# Side-chain replacements in a minibinder against a halobacterial output domain-containing protein

The target is a halobacterial output domain-containing protein, possibly a single domain of it, and the binder is an 87-residue minibinder.

Target sequence: MDGDALAGIVALFGGLTRAELSTAVREHAGRHGDGTEHPDDAIDAAQDAYELLAVAHDGTTVLVPGPTAFPEPPAGAEDLPHILADTERRTVPAAARADAVRQRLTAAAADADPGSEHACRLVDVTYDAEAWVAVDLSGVRNTLTDHTGGPSEDA

Starting binder: GKRILNLVDKKGNVVKTITIDVSKAILEFKDGVLTAEVVDEETGEKYTIRVYPTKKVVVAKEGPGKYYVQFKSEEEYERFRKALEEL

Predicted structure:
């Protein structure tokens, strides 16, 4: 299952813990004859690609559709909120999403080689994030493109 | 003028085609991103087109739905970008 499908499933609930998302993925796979997938690798890949974003919400960590996702619930997944009626529906505030994406992209930029292919992909993610939630990531982009590493060290 | 855009998923599959009139676009330029609000001339559906400084073009539908634009060449992209900038 790809990251856009995972984001689509998460979007039906507003936000899911990793365990809840794993349950939803297994439920959908079982009902549609896709066999048993190991959703952990798919969830990790979706997080790495910013298709899912981990956000602190009400004392837990929930996954939400990320800034690079094109959320598209797989066929039949629209029934999951009915089938999994005991799974909590959530509304994760835009401010929490903004804080989470800024914190994560700031950390990623600090570790990236400026001007590298990875840094260039992260620049695209910053624009996706600014379209996705009200957040200013221009400082992150400066780090991703800065070849000198900051102010002079002539002291 | 009218243009046909191929909207693709992340794997490059064309999932939708829209017809837009660039001259009717509502434009904003902010922080290097050109944003164009357009209407599909065939369906009346509203779309927001964002052109990033990295040349990536992302299209979002009002409501759910998000796509990339597939251009056949760098030249087609440049013609599209110039058409927007000349408004």
């Amino acid at each position: 299952m790809d990251g856009d499908a995972l984001a689509g499933i998460v979007a039906l609930f507003g936000g899911l813990t990793r365990a809840e998302l794993s349950t939803a993925v297994r439920e959908h796979a079982g009902r549609h004859g896709d066999g048993t997938e190991h959703p952990d690798d798919a969830i990790d890949a979706a997080q790495d690609a910013y298709e899912l974003l981990a956000v602190a919400h009400d004392g837990t960590t929930v996954l939400v559709p990320g800034p690079t996702a094109f959320p598209e619930p797989p066929a039949g997944a629209e029934d999951l909120p009915h089938i999994l009626a005991d799974t909590e529906r959530r509304t994760v505030p835009a401010a929490a999403r903004a804080d989470a994406v800024r914190q994560r992209l700031t950390a990623a930029a600090a570790d990236a080689d400026p001007g590298s292919e990875h840094a260039c992909r992260l620049v695209d993610v910053t624009y996706d994030a600014e379209a996705w939630v009200a957040v200013d990531l221009s400082g992150v982009r400066n780090t991703l493109t800065d070849h000198t590493g900051g102010p002079s060290e002539d002291a | 003028g009218k243009r046909i855009l191929n909207l693709v998923d992340k794997k490059g599959n064309v999932v939708k085609t829209i017809t837009i009139d660039v001259s009717k676009a509502i434009l904003e330029f902010k922080d290097g991103v050109l944003t164009a609000e357009v209407v599909d001339e065939e369906t009346g559906e509203k779309y927001t087109i964002r052109v990033y400084p990295t040349k990536k073009v992302v299209v979002a539908k009002e409501g759910p739905g998000k796509y990339y634009v597939q251009f056949k060449s760098e030249e087609e992209y440049e013609r599209f970008r110039k058409a927007l900038e000349e408004l």

All structures and binding effects here are computed estimates that still need testing by experiment.

The site has two parts. On the target's helical face, acidic D124 and D128 lie beside Y127 and A131, and the binder meets them with V33, R50, Y52, P53, T54 and K56. The other part centres on the target's loop from P67 to P71, with its aromatic F70, and includes acidic D2, D4 and E51. It receives binder residues K10, K11, K66 and Y68.

Each round makes replacements in the parent, the best design so far, and is judged against it.

## Round 1: K10Q + R50H

Binder loop residue K10 forms salt bridges with target D4 and E51, hydrogen bonds to the T68 backbone, and lies against D4 and F70. R50, on binder strand 5, touches target A131. When introduced together, K10Q + R50H are predicted to impair binding severely.

The variant has no reliable placement on the target. Glutamine cannot form lysine's salt bridges, a plausible cause, though either replacement could be responsible.

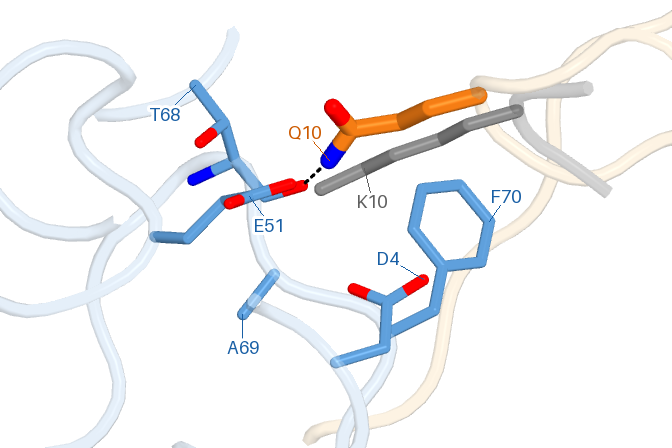
K10Q, with the old side chain in gray, the new one in orange, and target D4, E51, T68, A69 and F70 in blue. Dashes in these pictures mark polar contacts in a single prediction; the text follows the consensus of the predictions, so the two can differ.

## Round 2: K10N

The lysine that bridges target D4 and E51 now changes alone. As long as K10N is included, the binder is expected to fall far short of the parent.

Again no dependable bound arrangement emerges. Asparagine is polar but short and neutral, so it probably supplies neither the reach nor the charge that suits these two carboxylates.

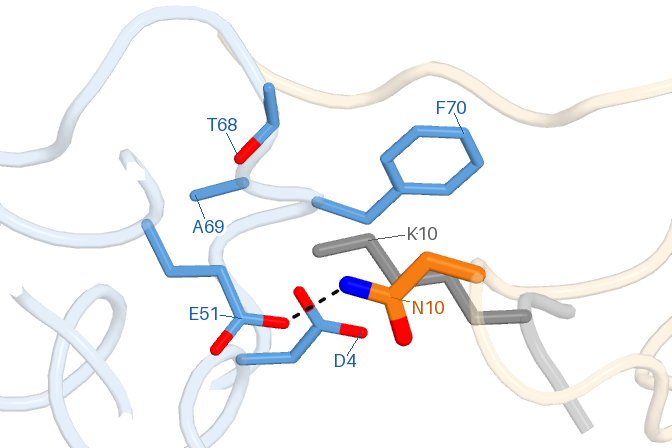
K10N among target D4, E51, T68, A69 and F70.

## Round 3: K11A + D31K

Both positions lie in binder loops: K11 pairs with target D2, and D31 grazes target Y127. With K11A + D31K, the modelled complex seems far more loosely bound.

The placement is too uncertain to read new contacts. Alanine cannot keep the salt bridge, but that loss cannot be separated from the charge reversal at position 31.

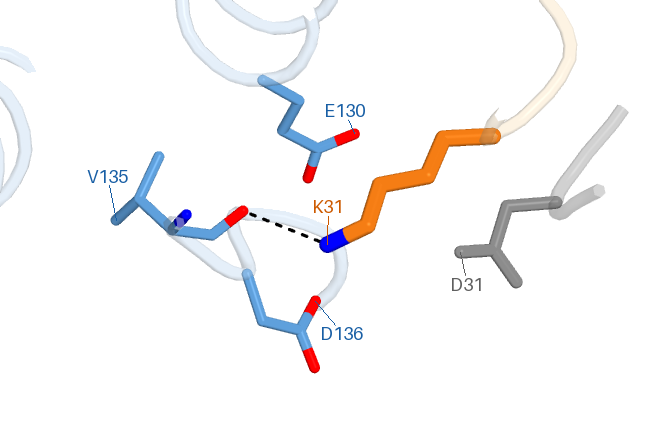
D31K with target E130, V135 and D136.

## Round 4: K11T

Only binder K11, the salt-bridge partner of target D2, is replaced. In this binder, K11T sharply impairs predicted binding.

No trustworthy complex forms in the model. Threonine and alanine both remove a positive charge facing an acidic patch, which may explain this round and the previous one.

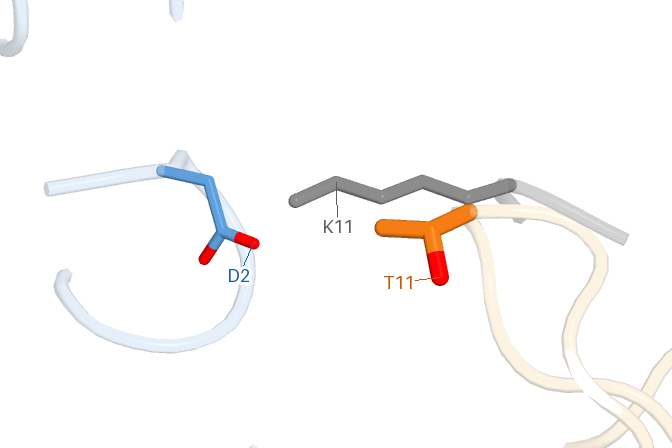
K11T overlaid on the parent's bound position, beside target D2.

## Round 5: K10A + V58A

Binder K10 links target D4, E51, T68 and F70, while V58 on strand 6 only brushes target D128. A binder carrying K10A + V58A is expected to underperform the parent by a wide margin.

Its position on the target is unresolved. Given round 2, losing the lysine is probably enough, and the effect of V58A remains unknown.

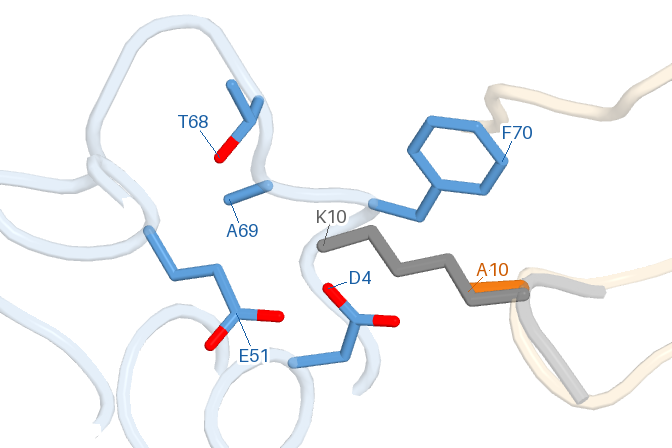
K10A superimposed on the parent complex, with target D4, E51, T68, A69 and F70.

## Round 6: T54H

T54, in a binder loop, sits against target D124 and hydrogen bonds to it. With T54H, the computed complex seems much more loosely bound.

No new contacts can be assigned with confidence. Threonine's small side chain holds a hydroxyl close to the backbone, and a bulkier imidazole probably cannot reproduce that geometry against the helix.

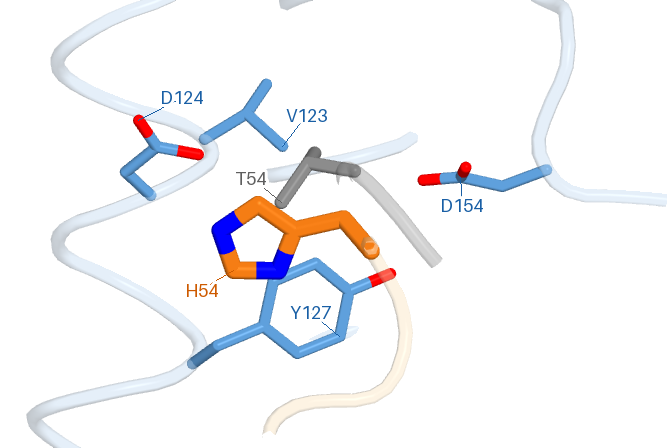
T54H with target V123, D124, Y127 and D154.

## Round 7: Y68E + E85R

Y68 on binder strand 7 rests against target F70, while E85 in the binder's helix has no lasting target contact. Introduced together, Y68E + E85R have little effect on predicted binding, and neither is kept.

E68 still touches F70, and R85 stays out of the interface. The contact apparently does not require an aromatic ring, perhaps because glutamate's methylene groups offer enough surface.

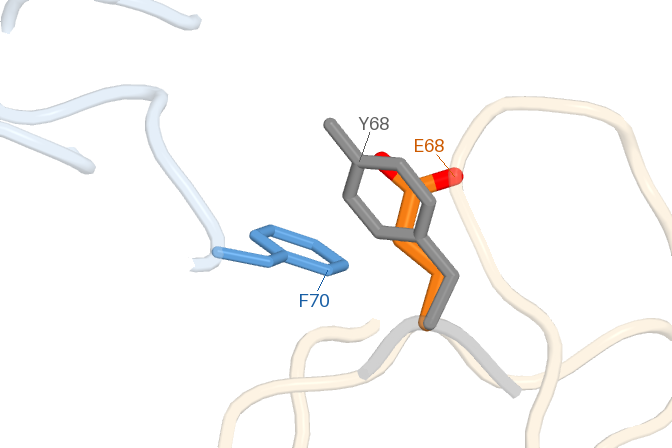
Y68E beside target F70.

## Round 8: V8Y + Y52K

V8 on binder strand 1 skims target F70. Y52 on strand 5 lies against target Y127 and D128 and hydrogen bonds to D128. As long as V8Y + Y52K is included, the binder is predicted to trail the parent badly.

The variant finds no convincing placement. Lysine might seem suited to D128, but it lacks tyrosine's combination of a flat ring and a hydroxyl. Crowding by the new Y8 is also possible.

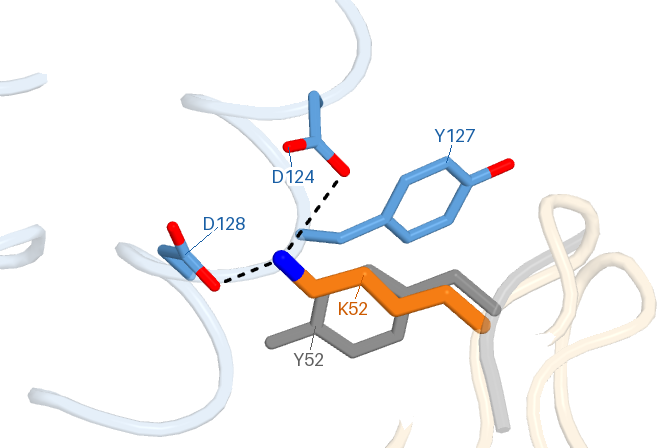
Y52K facing target D124, Y127 and D128.

## Round 9: V33Y + P53M

Binder V33 on strand 4 and loop residue P53 both press against target Y127. With V33Y + P53M, the modelled complex seems far less tightly bound.

There is no reliable interface to inspect. Both side chains grow and may overfill the space around Y127, and removing proline may also loosen the loop.

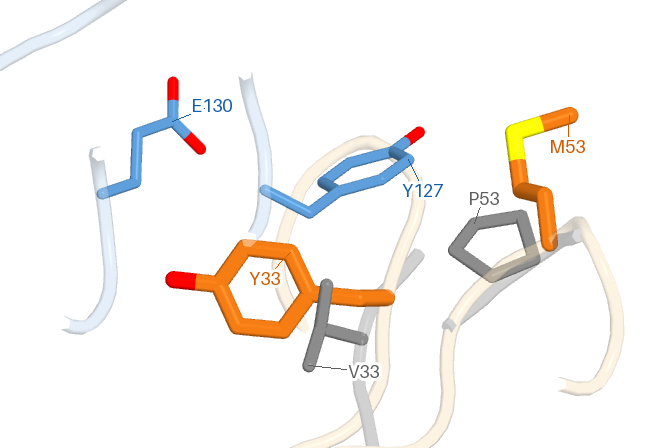
V33Y + P53M around target Y127.

## Round 10: L87Q

L87, the binder's C-terminal residue, makes no persistent contact with the target. When introduced into this binder, L87Q greatly improves predicted binding, and the variant becomes the parent.

Q87 makes no persistent contact either, so the contacts do not explain the gain. A polar residue may simply suit the chain end better, but that is conjecture.

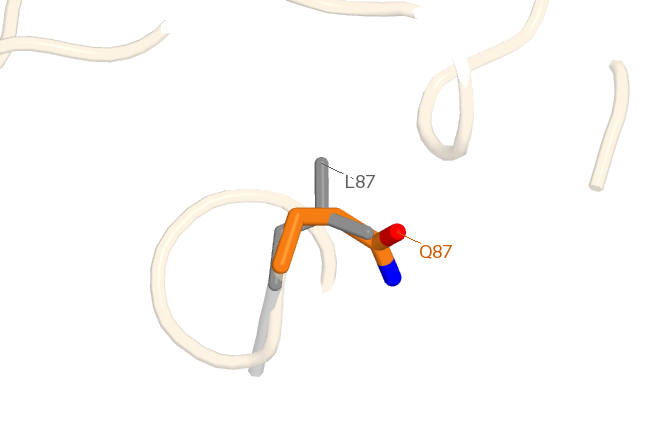
L87Q, with no target residue near enough to show.

## Round 11: K55G + G65K

Neither K55 on binder strand 6 nor loop residue G65 steadily engages the target. With K55G + G65K included, the binder is expected to outbind the parent, and both are carried forward alongside L87Q.

K65 forms a salt bridge with target E72, while G55 stays out of contact. The added charge pair is a plausible reason, although a contribution from G55 cannot be excluded.

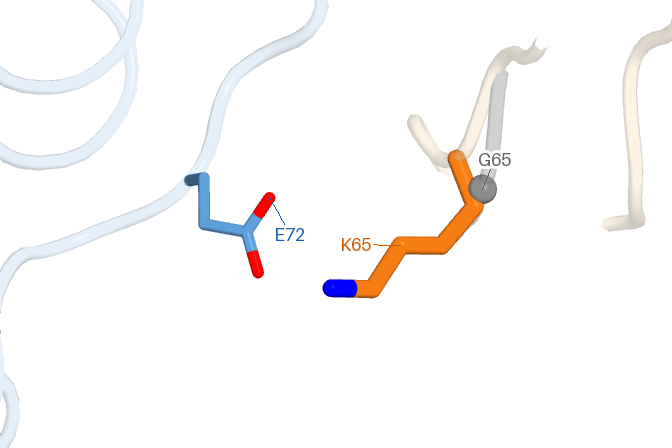
G65K beside target E72.

## Round 12: K66L

In the parent, K66 on strand 7 hydrogen bonds to the backbone of target P67 and A69 and lies along F70. With K66L, the computed complex seems more loosely bound, so the lysine stays.

L66 keeps the F70 contact but loses the hydrogen bonds. Leucine can apparently stand in for lysine's hydrocarbon stem, but it has no amino group to offer the loop's carbonyls.

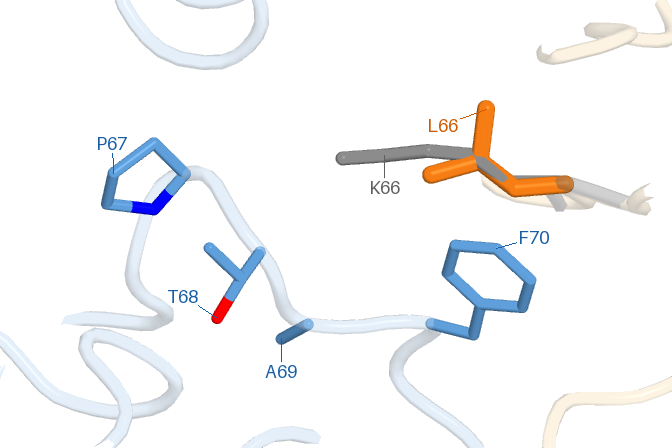
K66L with target P67, T68, A69 and F70.

## Round 13: V15L + L34I

V15 on binder strand 2 and L34 on strand 4 have no sustained target contact. Introduced together, V15L + L34I strongly impair predicted binding, and the parent is unchanged.

Neither new residue engages the target, but contacts shift elsewhere. Binder Y52 loses its packing and hydrogen bond with target D128 and bonds to the Y127 backbone instead. Binder K56 gains a salt bridge with target D124, and binder D31 no longer sits close to the like-charged target E130. Those two changes look favorable, so the loss between Y52 and D128 may outweigh them.

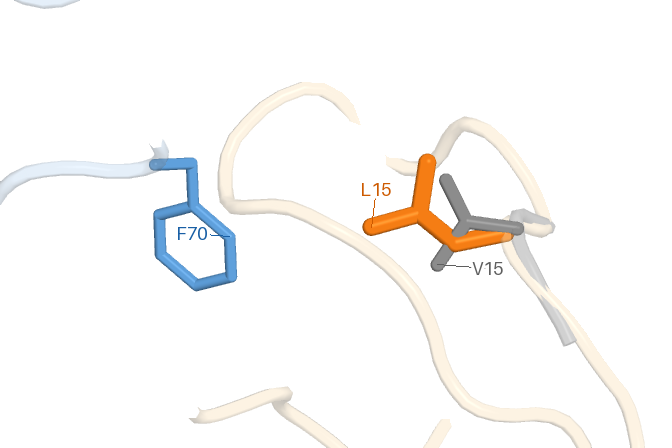
V15L with target F70, the parent binder overlaid on the variant's position.

## Round 14: P53D

Binder P53 rests against target Y127, between the hydrogen-bonding binder residues Y52 and T54. As long as it carries P53D, the binder is predicted to fall well below the parent.

No credible bound position remains. Aspartate would bring negative charge to an already acidic face. Since the variant with methionine here also fares poorly, proline's compact, rigid shape may matter too.

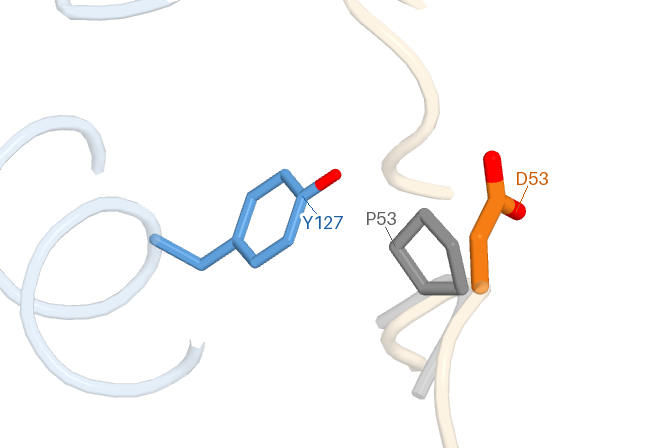
P53D placed on the parent's bound position, next to target Y127.

## Round 15: L34I + Y68L

Binder L34 lies outside the interface, and Y68 leans on target F70. With L34I + Y68L, the modelled complex seems more tightly bound, and both replacements join the parent.

L68 keeps the F70 contact, while I34 has no regular target partner. Leucine may fit the phenyl ring more comfortably than tyrosine does, but neither replacement is tested alone, so the credit belongs to the pair.

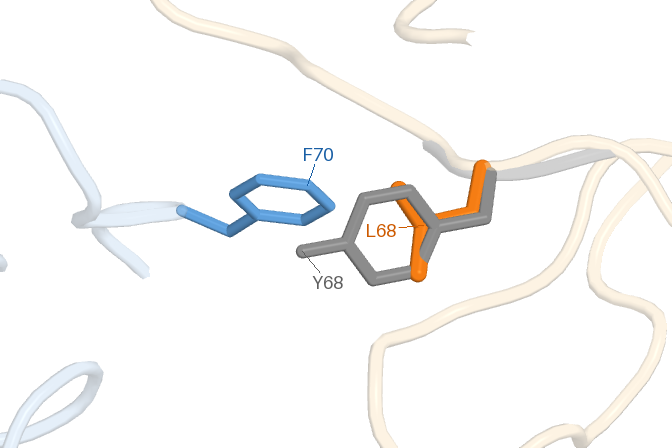
Y68L against target F70.

## Round 16: V15L

Binder V15, still without a steady target contact, is replaced in a parent that now carries I34 and L68. When introduced here, V15L has essentially no effect on predicted binding and is not kept.

L15 also stays off the target. This variant differs from that of round 13 only by Y68L, which suggests that the cost of combining L15 and I34 depends on the residue at position 68.

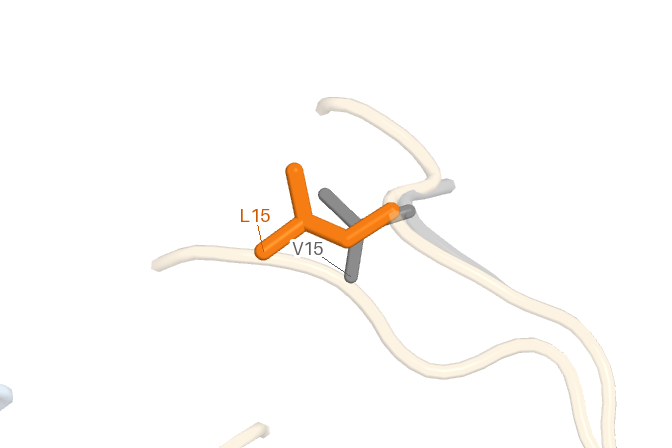
V15L, with no target residue within drawing distance.

## Round 17: K10V

Binder K10 retains its salt bridges to target D4 and E51, its bond to the T68 backbone and its contact with F70. With K10V included, the binder is expected to underperform the parent greatly, so K10 is retained.

V10 touches only F70. Hydrophobic contact alone appears insufficient, consistent with every other variant that removes this long, charged side chain.

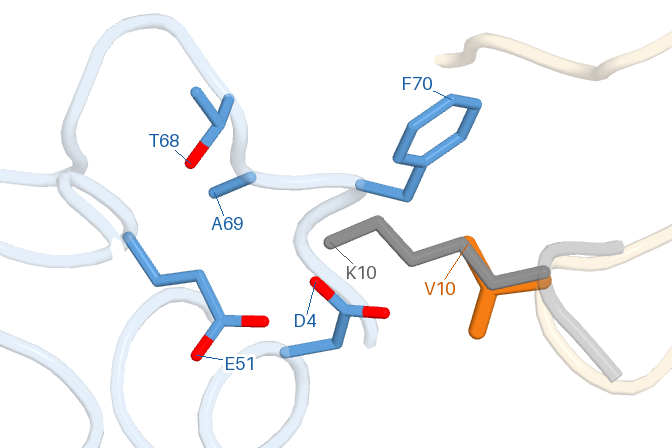
K10V among target D4, E51, T68, A69 and F70.

## The resulting design: L34I + K55G + G65K + Y68L + L87Q

The best design is the one from round 15. It is predicted to bind far better than the starting binder, and its interface is modelled with confidence.

Final binder: GKRILNLVDKKGNVVKTITIDVSKAILEFKDGVITAEVVDEETGEKYTIRVYPTGKVVVAKEGPKKYLVQFKSEEEYERFRKALEEQ

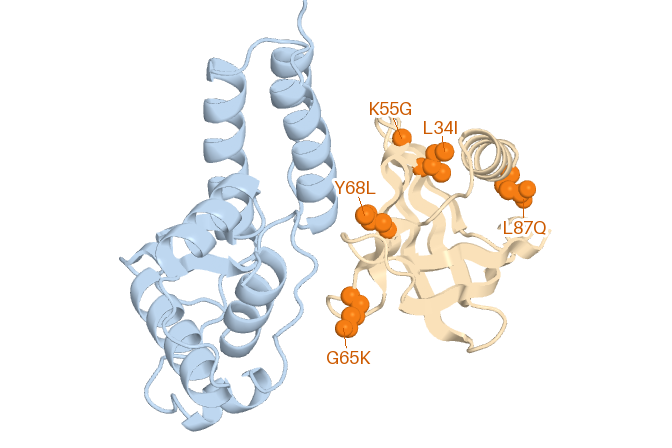
The whole final complex, with the target in pale blue, the binder in pale orange and the replaced side chains as orange spheres.

## What this target wants from a binder

Around the target's F70 loop, the predictions favor lysines that both pack and make polar contacts. Binder K10 is the clearest case, reaching target D4, E51 and the T68 backbone, and K66 likewise serves better than leucine. Position 68 is more tolerant, with leucine favored in combination with I34. K11 matters in the starting binder and K65 arrives in a favorable pair, so both are reasonable to keep, although neither salt bridge is among the final model's steady contacts.

On the helical face, the predictions favor keeping the binder's compact V33 and P53 against target Y127, and the hydroxyls of Y52 and T54 directed at target D128 and D124, respectively. Binder K56 adds a salt bridge to D128, and R50 covers A131, though neither is varied alone.

The predictions argue against neutral residues at binder positions 10, 11 and 66, an acid at 53, and probably extra bulk at 33, 53 or 54. Positions without direct contact also deserve attention, since L87Q and V15L + L34I produce large computed effects in opposite directions.